How can a binder grip a surface that mixes opposite charges with nonpolar side chains? This site on a Flavobacteriales shikimate dehydrogenase offered an acidic stretch, a pair of basic residues and a hydrophobic patch. Nothing was tested at the bench: all structures and effects on binding were computed.

Target: MIKLGLIGHPVGHSKSPHFFKTKLASIGKSDVEYKAFDVENIDEFEEIIKFEEGLIGLNVTIPHKQSVIDKLCYLDEEAKAIGAVNTIVKTENGWKGYNTDSFGFSKSLKPFIKGRHERAIVFGSGGASKAVVYSLAKLGIKTVVVSRTPSDGQIGYDELTSEAMAHYLLLVNCTPLGTYPKIEDCVDIPWEGVTENHLAVDLVYNPEETTFMKRSKSQGAKVMNGADMLRLQAERSLEIWLEYGL

Starting nanobody: EVQLVESGGGLVQPGGSLTLSCAASGFTISNKAMAWYRQAPGKKRELVAGITSDGSTKYMDSVKGRFTISRDNAKNSVYLQMNSLRAEDTAVYYCATTRRRFDDLDVAFSFWALWGQGTLVTVSS

Numbering is sequential along each chain, not by antibody convention. Residues mentioned from 119 upward are the target's, and all substitutions were in the binder, which contacted the site through its CDR3 loop.

The first variant changed Asp104 to Ser and Asp106 to Gly. Both aspartates had formed salt bridges with target Lys142. The predicted call was far worse than the start. No reliable pose emerged, perhaps because the loop had lost negative charge facing a basic surface.

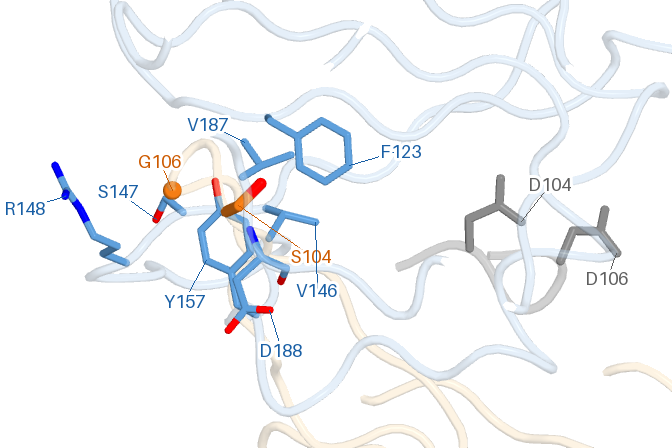
Asp104 to Ser and Asp106 to Gly, overlaid on the earlier pose with target Arg148 and Tyr157, show old side chains in gray, new in orange and target residues in blue. The close-ups each come from a single predicted structure, whose polar contacts are dashed; the description keeps to bonds found in a majority of the models.

Next came Arg100 to Gly and Val107 to Thr. Arg100 had touched target Pro150 and paired with Glu159; Val107 had lain against Lys142 and Val144, its backbone hydrogen-bonded to Tyr168. The complex was predicted to form far less readily. Its geometry was uncertain, but either a lost charge pair or a more polar position 107 could explain this.

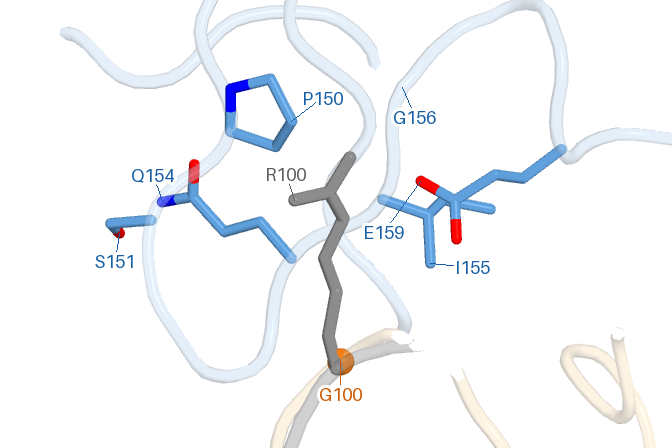
Arg100 to Gly is overlaid on the earlier pose near target Pro150 and Glu159.

Arg99 to Tyr and Val107 to Tyr replaced the same valine and an arginine paired with target Asp158. Modelled binding was far weaker than the start's. No dependable placement was found; lost charge or added bulk may have been responsible.

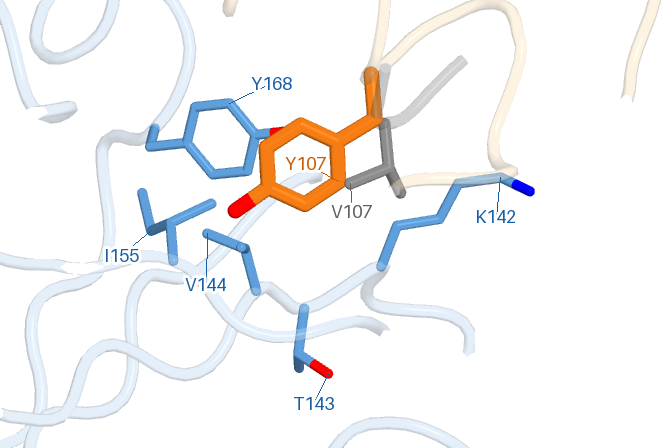
Val107 to Tyr is overlaid on the earlier pose near target Val144 and Tyr168.

Ser110 to Arg came with Trp112 to Pro. The serine had only grazed target Ala164, His167 and Tyr168, and the tryptophan had no lasting contact. The pair was predicted to strengthen binding and was carried forward. Arg110 lay against Arg119, His167 and Tyr168 and hydrogen-bonded to His167. Its reach plausibly outweighed repulsion from Arg119, although proline may also have helped by shaping the loop.

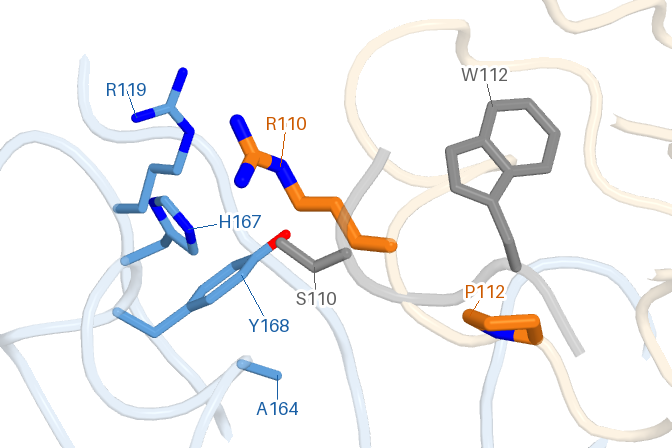
Ser110 to Arg and Trp112 to Pro appear with target Arg119, His167 and Tyr168.

Phe102 to Ile and Val107 to Ile followed. Phe102 had covered target Gly153, Gln154 and Ile155, while Val107 touched Val144. This variant was expected to gain affinity and became the best design so far. Ile102 touched only Gly153, and Ile107 stayed on Val144. Salt bridges appeared from binder Arg99 to Glu159, Arg101 to Asp152 and Asp106 to Lys142, suggesting that the loop had settled more favorably.

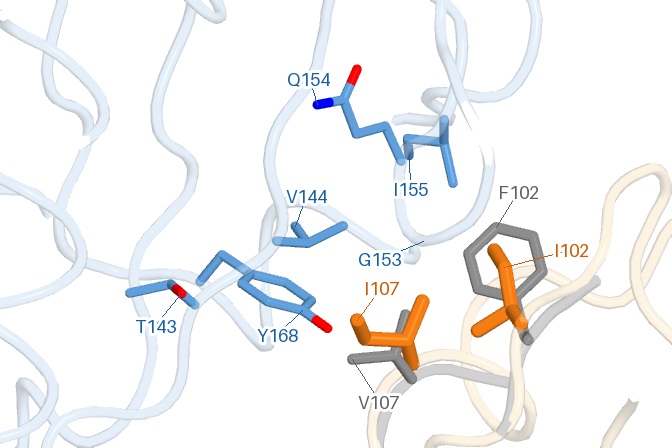
Phe102 to Ile and Val107 to Ile appear with target Val144, Gly153 and Ile155.

Another variant combined Thr98 to Ser, Ile107 to Thr and Arg110 to Pro. Thr98 had no regular partner, Ile107 had touched target Val144, and Arg110 had met Arg119, His167 and Tyr168. The computed verdict was far worse. The binding mode was unresolved; proline may have distorted the loop, or threonine may have suited Val144 poorly.

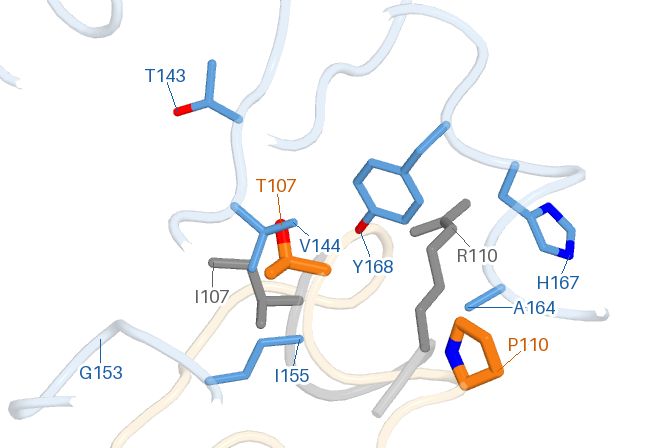
Arg110 to Pro and Ile107 to Thr appear with target Val144, His167 and Tyr168.

Asn31 to Asp in CDR1, with Thr98 to Asn and Leu105 to Met in CDR3, altered residues lacking persistent target contacts. The complex was predicted to form more readily, and all three were kept. None of the new residues engaged the target, so any benefit was presumably indirect. Binder Arg100 gained contact with Asp152 and a hydrogen bond to the Gln154 backbone, and Ala113 reached Glu159, although the salt bridges from Arg101 to Asp152 and Asp106 to Lys142 disappeared.

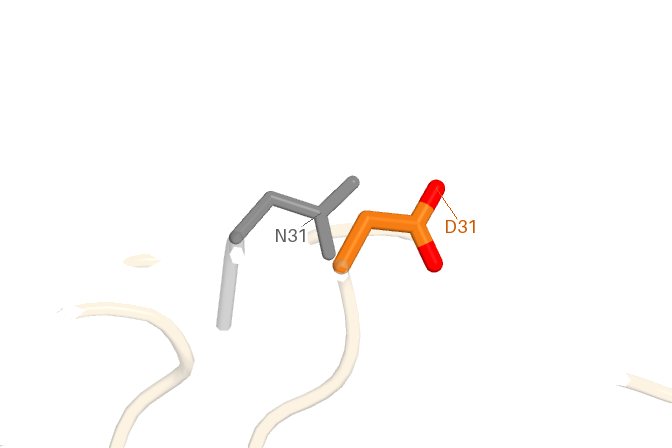
Asn31 to Asp appears with no target residue close enough to draw.

Arg101 to Tyr was paired with Arg110 to Leu. Arg101 had used its backbone to hydrogen-bond with target Asp152 and Gly153, while Arg110 had bonded to His167. Predicted binding was far weaker than for the best design so far. The binder shifted, Tyr101 lost touch with the target, and Leu110 lay against Glu163, Ala164 and His167. The missing hydrogen bonds had probably helped position the loop.

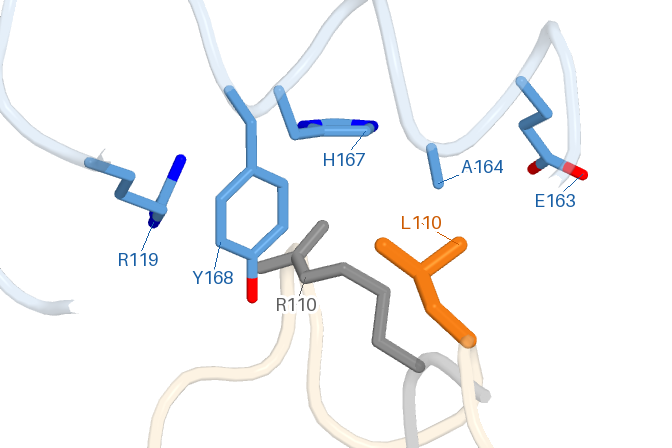
Arg110 to Leu appears with target Glu163, Ala164 and His167.

Arg100 to Ile and Asp106 to Trp came next. Arg100 had run along target Pro150 to Asp152 and paired with Glu159; Asp106 by then paired with Arg119 and hydrogen-bonded to Tyr168. The substitutions were predicted to weaken binding greatly. No trustworthy pose resulted, plausibly because neither replacement could form a salt bridge.

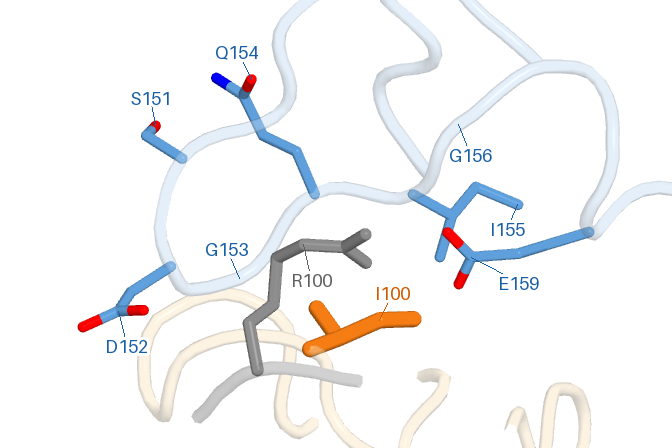
Arg100 to Ile is overlaid on the earlier pose near target Asp152 and Glu159.

Asp106 to Ile and Phe111 to Glu replaced that same aspartate and a ring nestled among target Val144, Ile155, Leu160, Ala164 and Tyr168. The variant was expected to lose much affinity. It could not be placed reliably. Burying a carboxylate among nonpolar groups is generally costly, though losing the aspartate may also have mattered.

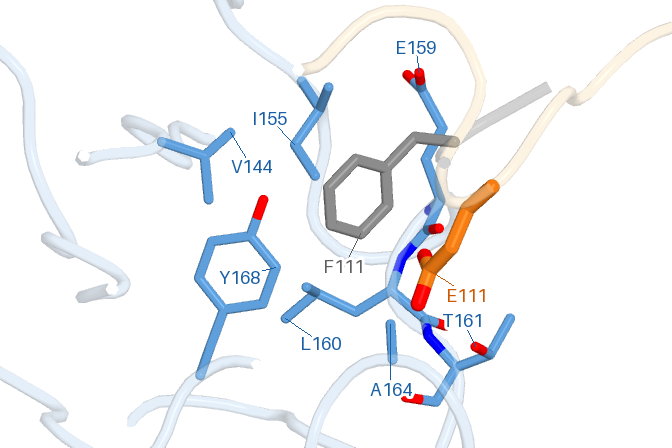
Phe111 to Glu is overlaid on the earlier pose among target Val144, Ile155, Leu160 and Tyr168.

Arg101 to Ile and Arg110 to Lys revisited the residues that met target Asp152 and Gly153, and His167 and Tyr168, respectively. The prediction was far worse. Ile101 kept the backbone hydrogen bonds, whereas Lys110 kept its packing but lost the bond to His167. That may point to a role for arginine's guanidinium group, but the modest contact changes hardly explained so large a drop.

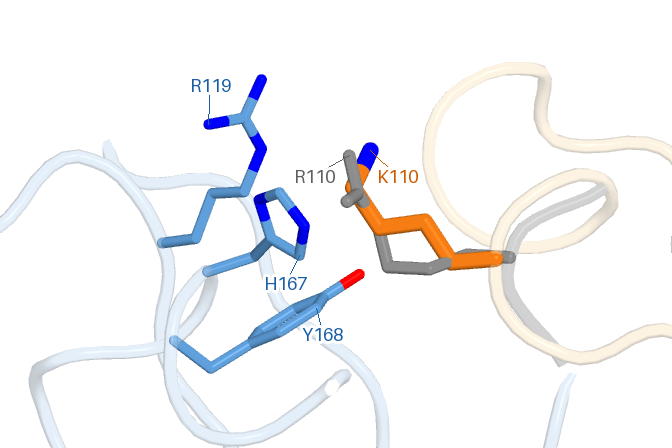
Arg110 to Lys appears with target Arg119, His167 and Tyr168.

Thr52 to Ile and Ser56 to Thr altered CDR2 residues outside the interface. The complex was predicted to form about as readily, and the variant was not retained. Neither new side chain engaged the target, which probably explained the indifference.

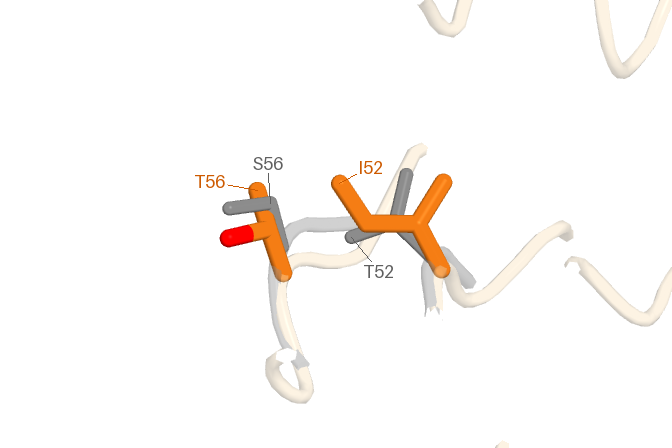
Thr52 to Ile and Ser56 to Thr appear with no target residue close enough to draw.

Ile102 to Phe and Asp106 to Ile changed one residue touching target Gly153 and another bonded to Arg119 and Tyr168. Computed binding was far weaker than for the best design so far. Phe102 regained Gln154 and Ile155, but Ile106 made no sustained contact. Since earlier designs had accommodated phenylalanine, the lost aspartate seemed the likelier cause.

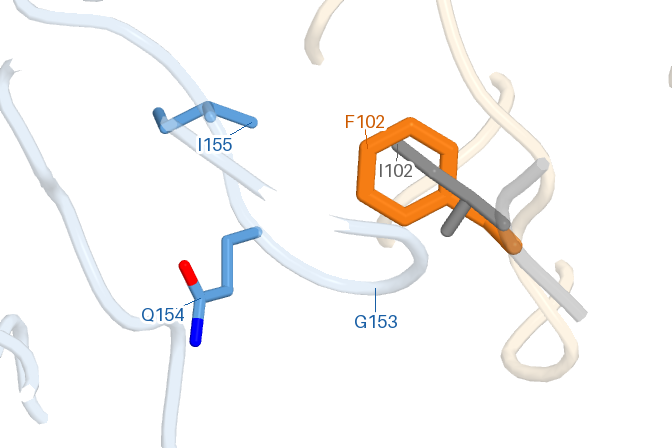
Ile102 to Phe appears with target Gly153, Gln154 and Ile155.

Arg99 to Lys and Asp106 to Glu exchanged residues paired with target Asp158 and Glu159, and with Arg119, respectively. Binding was predicted to remain essentially unchanged, and neither was adopted. Lys99 kept only the Asp158 salt bridge, while Glu106 bridged to Arg119 and Lys142 but lost the Tyr168 hydrogen bond. Charge apparently mattered more than exact shape here, though a gain could have offset a loss.

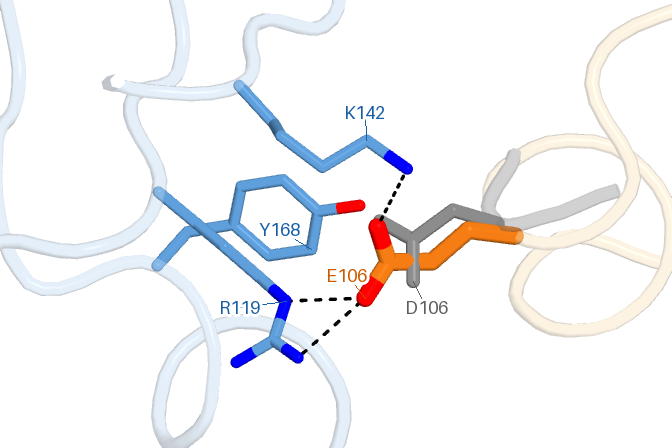
Asp106 to Glu appears with target Arg119, Lys142 and Tyr168.

Lys58 to Arg in CDR2 accompanied Arg100 to Gly. Lys58 had no stable contact, whereas Arg100 had engaged target Pro150 to Asp152, Gln154 and Glu159. The variant was expected to lose affinity sharply. No convincing pose remained, most likely because glycine could supply none of the side-chain contacts of Arg100.

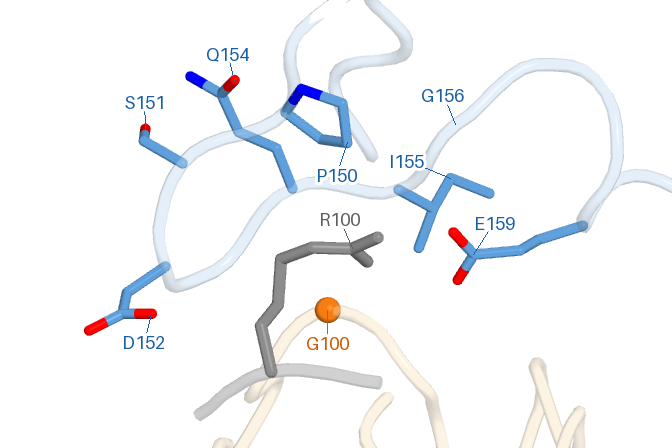
Arg100 to Gly is overlaid on the earlier pose near target Pro150, Asp152 and Glu159.

The best design overall carried Asn31 to Asp, Thr98 to Asn, Phe102 to Ile, Leu105 to Met, Val107 to Ile, Ser110 to Arg and Trp112 to Pro. Its interface was modelled with confidence, and its predicted binding far exceeded the start's.

Final nanobody: EVQLVESGGGLVQPGGSLTLSCAASGFTISDKAMAWYRQAPGKKRELVAGITSDGSTKYMDSVKGRFTISRDNAKNSVYLQMNSLRAEDTAVYYCATNRRRIDDMDIAFRFPALWGQGTLVTVSS

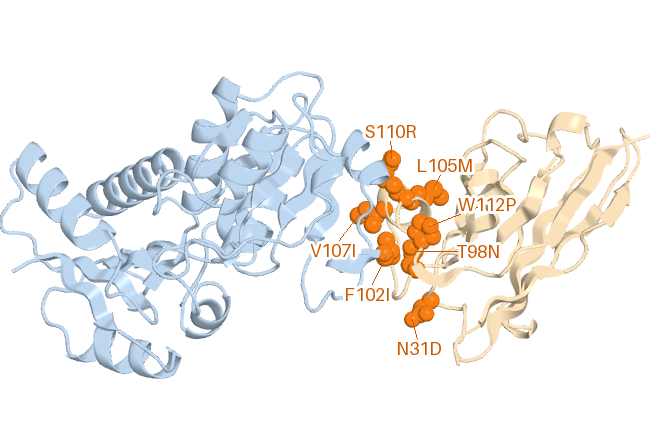
The final complex shows the target in pale blue and the binder in pale orange, with side chains that differ from the start as orange spheres.

The predictions favored a CDR3 that matched each part of the surface. That meant a positive residue at 99 and arginine at 100 facing target Asp158 and Glu159, backbone hydrogen bonds from Arg101 to Asp152 and Gly153, and a carboxylate at 106 near Arg119 and Lys142. They also favored isoleucines at 102 and 107, phenylalanine at 111 in the hydrophobic patch, and arginine at 110 against His167 and Tyr168. They disfavored variants that removed charge at 99, 100 or 106, put threonine or tyrosine at 107, introduced charge at 111, or replaced Arg101 or Arg110. Because substitutions always came in groups, each single-position preference remained an inference.